The target is a YbjN domain-containing protein from a Thermoleophilaceae bacterium. The site of interest lies mostly on its beta strands, with neighbouring loops and part of a helix, and it mixes hydrophobic side chains with charged ones.

Target sequence: MAAVDLVHDYISALPGESRRLAHTEWGVTVPADQAEGWPLDIGLRIHEGLLRVQAFAASADEAFDPWLLLHWNRQTRMARFSCTRDRDIWVQADLPVTQLDEERIDALLGLVAEGAGVVRRFRAAAHEHSA

The binder is a nanobody, which starts as: QVQLQESGGGLVQPGGSLRLSCAASGFTSSMAFMRWYRQAPGEEREFVAFINIGDGYTNYADSVKGRFTISRDNGKNTLYLQMNSLKPEDTAVYFCVATDLFGRESWGQGTQVTVSS

Here is the predicted structure of the unmutated complex.
Amino acid sequence: MAAVDLVHDYISALPGESRRLAHTEWGVTVPADQAEGWPLDIGLRIHEGLLRVQAFAASADEAFDPWLLLHWNRQTRMARFSCTRDRDIWVQADLPVTQLDEERIDALLGLVAEGAGVVRRFRAAAHEHSA
Amino acid sequence: QVQLQESGGGLVQPGGSLRLSCAASGFTSSMAFMRWYRQAPGEEREFVAFINIGDGYTNYADSVKGRFTISRDNGKNTLYLQMNSLKPEDTAVYFCVATDLFGRESWGQGTQVTVSS
């Protein structure tokens, strides 16, 4: 089964909201009650032999400590925190298309959602203590 | 894939107000967040305001906090920037920018705001 078809079949079977954005691009919305209080949008894209799963985690103006993010990267599995040149924070994970199956795609999605959740919990805790 | 069109700019006296609009069309379901930037002649573009589509988080440049408000229309793909207590230093071309789930940016063409007595 072609990689695009595997991802599409997986996304089509998910409960909740999903959409096809382009031939090799999909979006999934994790509902608020499963994403630390607010909906979480996750992008999936096949490009150059990899499936990338990613979610926006924090804007540059939140001024996350980069050493904290590097420390968290030691504890993540398959997923990582990264930043753009403008210092926006994303959580990303990659899997070669030759390794795709339903369980691995599901695991990647869960790990990216978990990473975004860590940022949301940290933001909530920091806000409570900064008053 | 996302097309943005700004409107609502114009000439206003110091202390006045304007509301800018940014209409998004195309594959708007791919948008993750939006920003307003501005650029005065001879200067680099500067950040003005941010909104996360998913969680509604907003933030502002220090120079506009308390005077500008970014918002979105429920059920419509229109972003707004309410600008109050305008000052001559707010004179610039204002751009809306949408970033999709994969980090790709789409820019509008800009709308001119001129604050002058």

Residues are numbered sequentially along each chain, not by an antibody scheme. All structures and outcomes here are computed predictions, untested by experiment. Each candidate is built on, and compared with, the best design so far, called the parent.

The first candidate is p.Tyr57Trp + p.Thr99Tyr. In the starting binder, Tyr57 of CDR2 rests against target Glu62, and Thr99 of CDR3 grazes target Trp90. The candidate is superior by the score and becomes the parent. Trp57 keeps target Glu62 and reaches target Arg123 and His127, while Tyr99 has no stable partner. The larger ring at 57 plausibly covers more surface, although the two mutations cannot be separated.

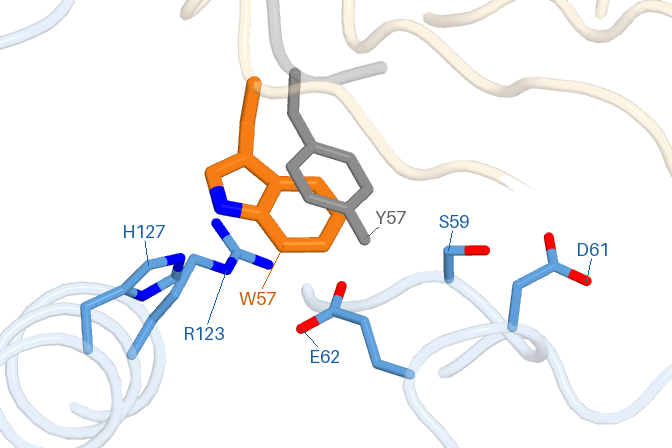
Binder p.Tyr57Trp, with the old side chain gray, the new one orange, and target residues including Glu62, Arg123 and His127 blue. Each close-up shows one of several predicted models, with close polar atoms joined by dashes; the discussion ignores those that don't recur across predictions.

Next comes p.Phe50Leu + p.Phe102Tyr. Phe50 in CDR2 touches target Phe56 and Ser59, while Phe102 in CDR3 lies across target Leu21, Glu25, Gly43, Leu44, Arg45 and Gln54. This is expected to be a much weaker binder, and the parent stays. Leu50 loses target Phe56, and Tyr102 hydrogen-bonds to the backbone of target Trp26 and Leu44. Burying a hydroxyl means stripping away its water, a cost the new bonds may not repay.

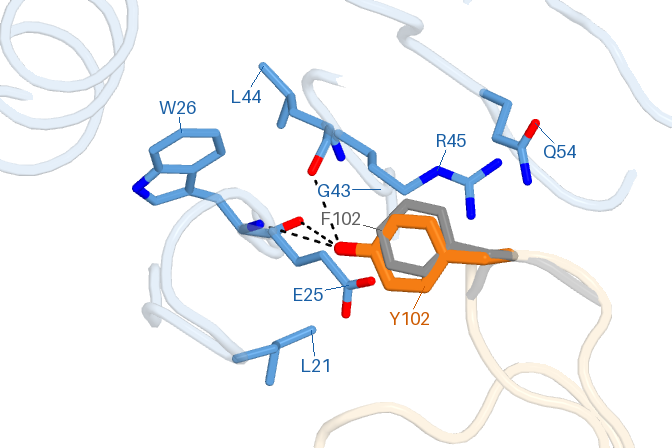
Binder p.Phe102Tyr among target Leu21, Glu25, Trp26, Leu44 and Arg45.

In p.Ser30Leu + p.Phe50Leu, the same CDR2 mutation is paired with one at Ser30, a CDR1 residue touching target Leu21. The result is inferior by the score and is dropped. Leu30 keeps that contact, and Leu50 again loses target Phe56. The milder setback hints that Tyr102 contributed to the previous one.

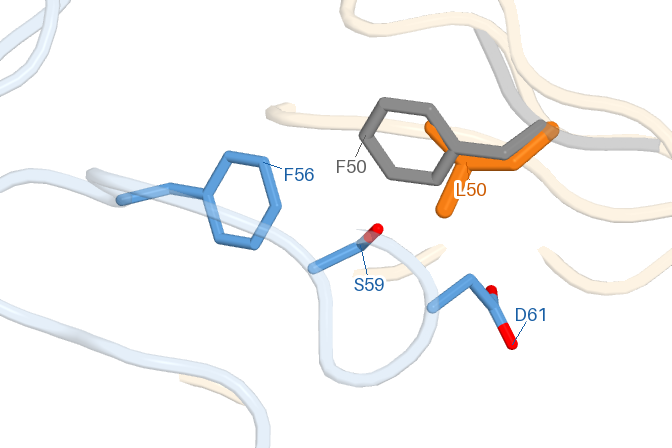
Binder p.Phe50Leu beside target Phe56, Ser59 and Asp61.

Both mutations of p.Ser30Thr + p.Ala32Thr fall in CDR1, where Ser30 meets target Leu21 and Ala32 has no lasting contact. A stronger binder is expected, and both threonines carry forward. Thr30 stays on target Leu21, and Thr32 brushes target Phe56. Elsewhere, binder Arg35 trades target Ser59 and Asp61 for the backbone of target Asp86, while binder Trp57 and Asn59 engage target Asp61. The beta-branched threonines may steady the loop, since their own contacts change little.

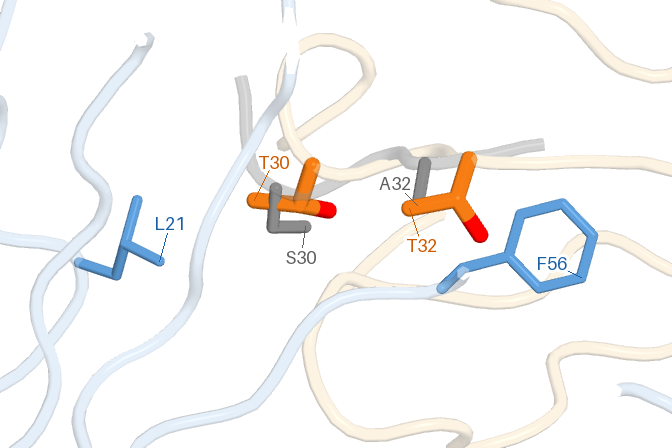
Binder p.Ser30Thr + p.Ala32Thr with target Leu21 and Phe56.

The candidate p.Phe50Ile + p.Gly103Asn alters Phe50, now resting on target Ser59, and Gly103 of CDR3, which skims target Gln54 and Trp90. By the score it is far inferior. Ile50 only grazes target Ser59 and Asp61, Asn103 leans on target Trp90, and binder Arg35 loses its backbone hydrogen bond. Glycine may allow a loop shape that asparagine strains, but neither mutation is tested alone.

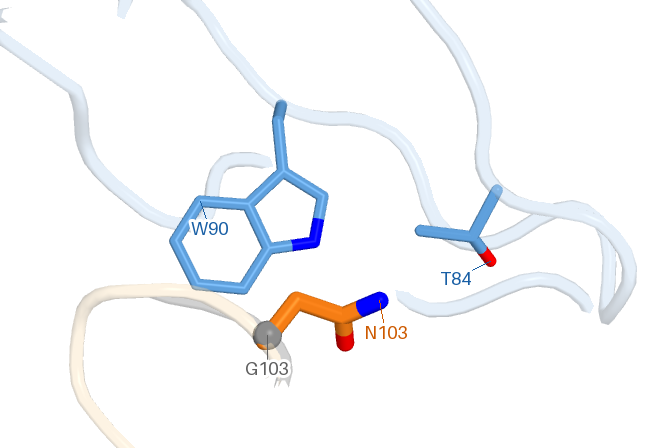
Binder p.Gly103Asn near target Thr84 and Trp90.

The pair p.Phe50Leu + p.Phe102Tyr is then applied to the current parent, where Phe50 touches target Ser59 and Phe102 covers the strands around target Gly43. It is expected to be a far weaker binder here too. Leu50 retains target Ser59, while Tyr102 makes the same backbone bonds as before but no longer packs against target Leu44 and Gln54. Extra hydrogen bonds do not guarantee a better predicted interface.

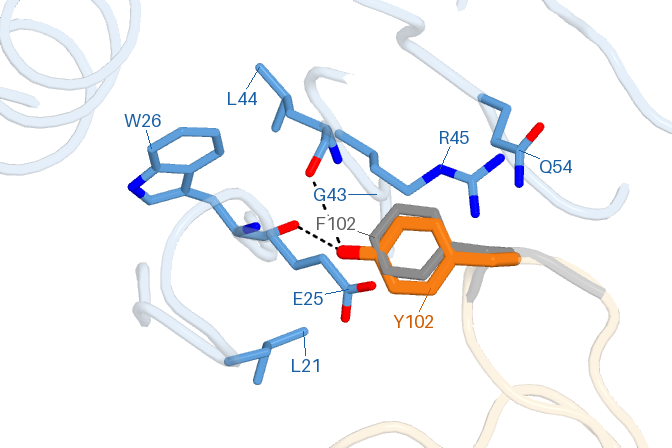
Binder p.Phe102Tyr with target Trp26, Gly43, Leu44 and Gln54.

In CDR2, p.Asp55Ser + p.Asn59Gly changes two polar residues. Asp55 lies against target Trp38 and forms a salt bridge with target Arg123, and Asn59 hydrogen-bonds to target Asp61. The candidate is markedly inferior by the score. Ser55 keeps the tryptophan contact without the salt bridge, and Gly59 hardly reaches its former partner. Either lost polar interaction could account for the decline.

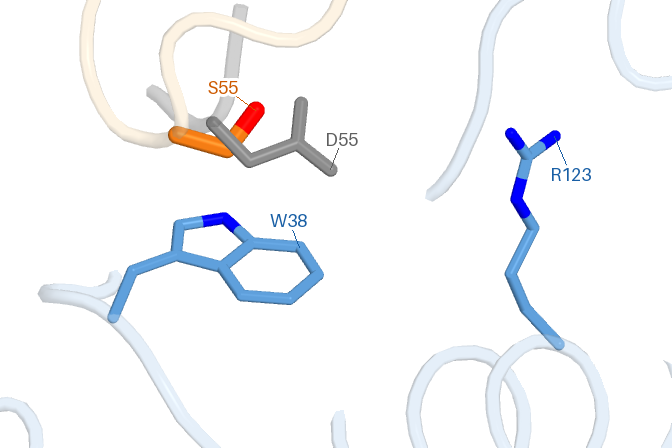
Binder p.Asp55Ser beside target Trp38 and Arg123.

Within CDR3, p.Asp100Ser + p.Phe102Tyr replaces Asp100, in slight contact with target Trp90, and Phe102 on its patch of strands. The expectation is a much weaker binder. The model cannot place it reliably on the target, so contacts offer no explanation. Tyr102 has nonetheless now fared badly with two different companions.

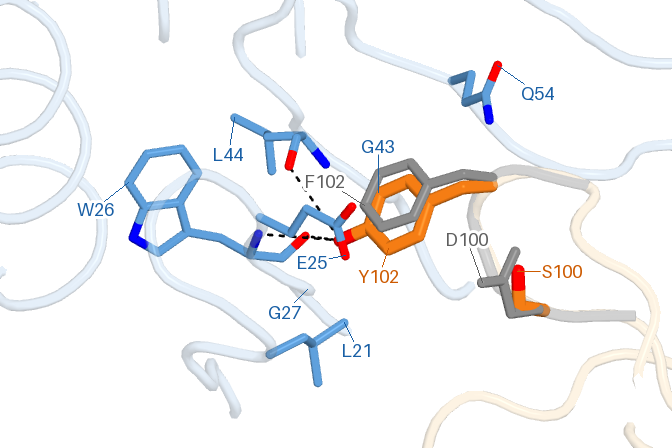
Binder p.Asp100Ser + p.Phe102Tyr with target Leu21, Glu25, Trp26 and Leu44.

The mutations p.Thr32Ile + p.Phe102Asp affect Thr32, which brushes target Phe56, and Phe102, whose neighbours include target Leu21 and Glu25. This candidate is far inferior by the score. Ile32 settles against target Asp41, Phe56 and Trp90. Asp102 makes a backbone hydrogen bond to target Gln54, but gives up the ring's packing and brings a negative charge near target Glu25. Lost burial and repulsion probably outweigh any gain at 32.

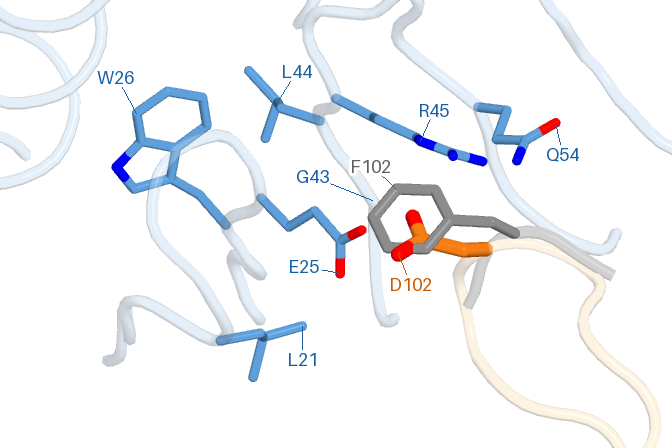
Binder p.Phe102Asp among target Leu21, Glu25, Arg45 and Gln54.

With p.Phe33Ala + p.Phe50Ile, two aromatic residues change: Phe33 of CDR1, which touches target Phe56, Asp88 and Trp90, and Phe50, on target Ser59. This is expected to be a stronger binder, and it becomes the parent. Both new side chains make only glancing contact, but binder Thr32 and Asn52 now press on target Phe56, and Asn52 bonds to the backbone of target Ser59. Removing bulk may let these neighbours seat better. Ile50 also appeared in a rejected candidate, so its companion mutation seems to matter.

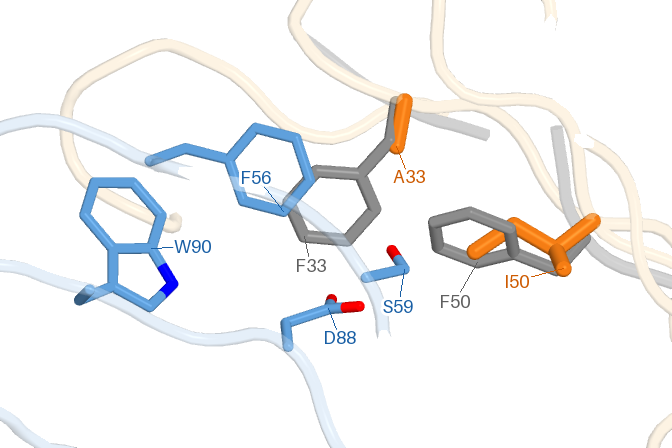
Binder p.Phe33Ala + p.Phe50Ile with target Phe56, Ser59, Asp88 and Trp90.

On this parent, p.Asp55Ser + p.Tyr99His changes Asp55, still paired with target Trp38 and Arg123, and Tyr99, which has no consistent contact. By the score, the result is greatly inferior. Ser55 loses the salt bridge, binder Asn52 loses its hydrogen bonds to target Arg123 and the target Ser59 backbone, and His99 finds no partner. A second setback with Ser55 points toward the charge at 55, without isolating it.

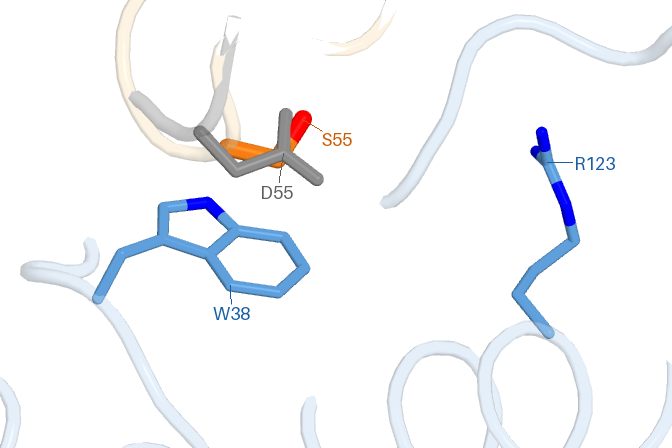
Binder p.Asp55Ser with target Trp38 and Arg123.

Then comes p.Arg35Thr + p.Leu101Gln. Arg35 in CDR1 bonds to the backbone of target Asp86 and forms a salt bridge with target Asp88, while Leu101 in CDR3 sits on target Leu21 and Gly43. A much weaker binder is expected. Thr35 has no stable contact, and Gln101 shifts to target Asp41. Threonine is probably too short for the acidic patch and lacks the matching charge, and a polar amide seems ill suited to a nonpolar surface.

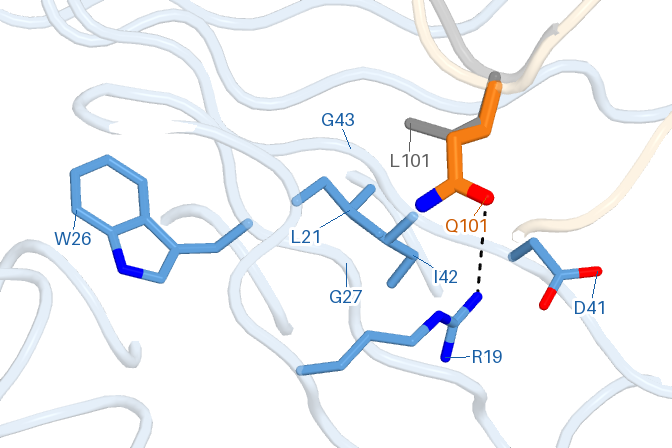
Binder p.Leu101Gln near target Leu21, Asp41 and Gly43.

The candidate p.Trp57Val + p.Arg104Lys replaces Trp57, now spread over target Ser59, Ala60, Asp61 and Arg123, and Arg104 of CDR3, salt-bridged to target Glu25. It proves far inferior by the score. Val57 just reaches target Arg123, and Lys104 holds no steady contact. Lost ring surface may be responsible, as may the lost bridge: lysine keeps the charge but lacks arginine's reach and bonding geometry.

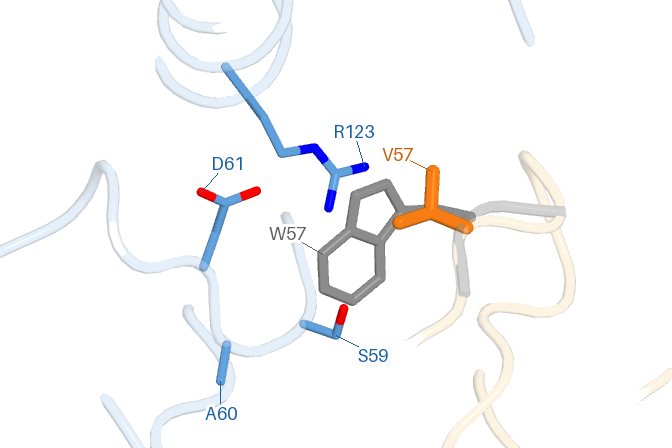
Binder p.Trp57Val beside target Ser59, Ala60, Asp61 and Arg123.

In p.Thr32Ile + p.Trp57Ser, the old Thr32 rests on target Phe56, and Trp57 spans target Ser59 to Asp61 along with target Arg123. This is expected to be a considerably weaker binder. Ile32 adds target Trp90, but Ser57 loses touch with the target, and binder Asn52 gives up its bonds to target Ser59. Together with the valine result, this suggests that position 57 needs a large ring.

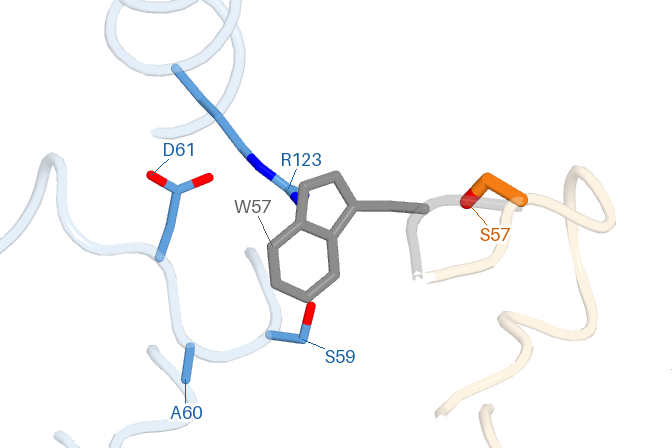
Binder p.Trp57Ser with target Ser59, Ala60, Asp61 and Arg123.

The pair p.Thr32Pro + p.Leu101Pro alters Thr32, on target Phe56, and Leu101, on target Leu21 and Gly43. The score places it as far inferior. Pro32 keeps its contact, while Pro101 exchanges its packing for a backbone hydrogen bond to target Gln54. Binder Thr30 leaves target Leu21, and binder Asn52 leaves target Phe56. Proline restricts the backbone and may distort either loop.

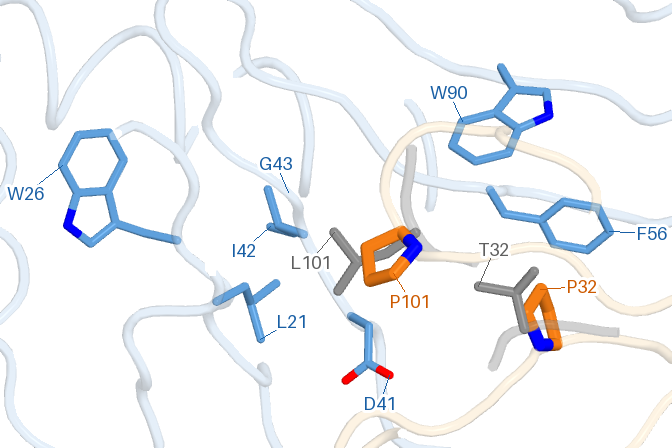
Binder p.Thr32Pro + p.Leu101Pro with target Leu21, Gly43 and Phe56.

The candidate p.Ser29Arg + p.Asp55Ala changes Ser29 of CDR1, which skims target Arg19 and Asp41, and Asp55, the partner of target Trp38 and Arg123. It is expected to be a much weaker binder. Arg29 merely grazes target Arg19, Ala55 keeps only the tryptophan contact, and binder Asn52 loses its bonds to target Ser59. As with serine at 55, the missing salt bridge is a likely cause.

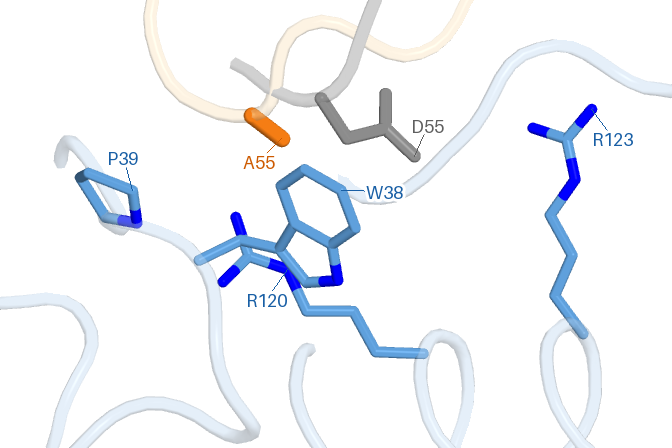
Binder p.Asp55Ala near target Trp38, Pro39, Arg120 and Arg123.

The best design overall carries p.Ser30Thr + p.Ala32Thr + p.Phe33Ala + p.Phe50Ile + p.Tyr57Trp + p.Thr99Tyr. It is far superior to the start by the score, and its interface is predicted with confidence.

Final sequence: QVQLQESGGGLVQPGGSLRLSCAASGFTSTMTAMRWYRQAPGEEREFVAIINIGDGWTNYADSVKGRFTISRDNGKNTLYLQMNSLKPEDTAVYFCVAYDLFGRESWGQGTQVTVSS

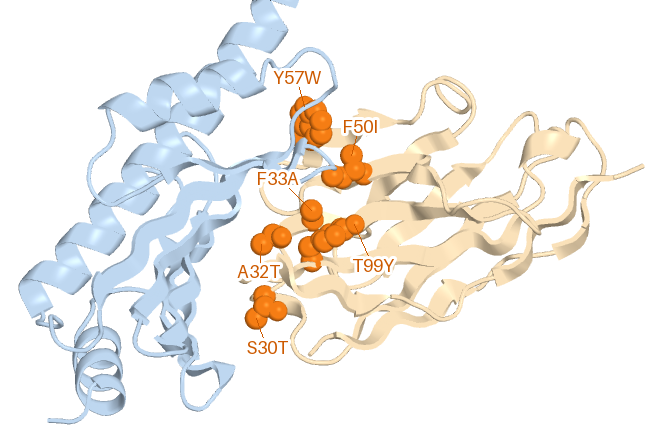
The whole final complex, with the target pale blue, the binder pale orange and the side chains that differ from the start as orange spheres.

Against this target, the predictions favor hydrophobic anchors flanked by matched charges, with the caution that every mutation was tried as one of a pair. In CDR3, they favor Leu101 and Phe102 over the strands around target Leu21 and Gly43, with binder Arg104 meeting target Glu25. In CDR2, they favor a broad ring at 57 and an acid at 55, both against target Arg123, with binder Asn52 bonding to target Ser59 and Arg123. Binder Arg35 serves target Asp86 and Asp88, helped by a hydrogen bond from framework Tyr37 to the former. Threonines at binder positions 30 and 32 suit target Leu21 and Phe56, and smaller side chains at 33 and 50 are favored together.

The predictions argue against tyrosine or an acid at binder position 102, glutamine or proline at 101, a small residue at 57, a neutral one at 55, and replacing either interface arginine.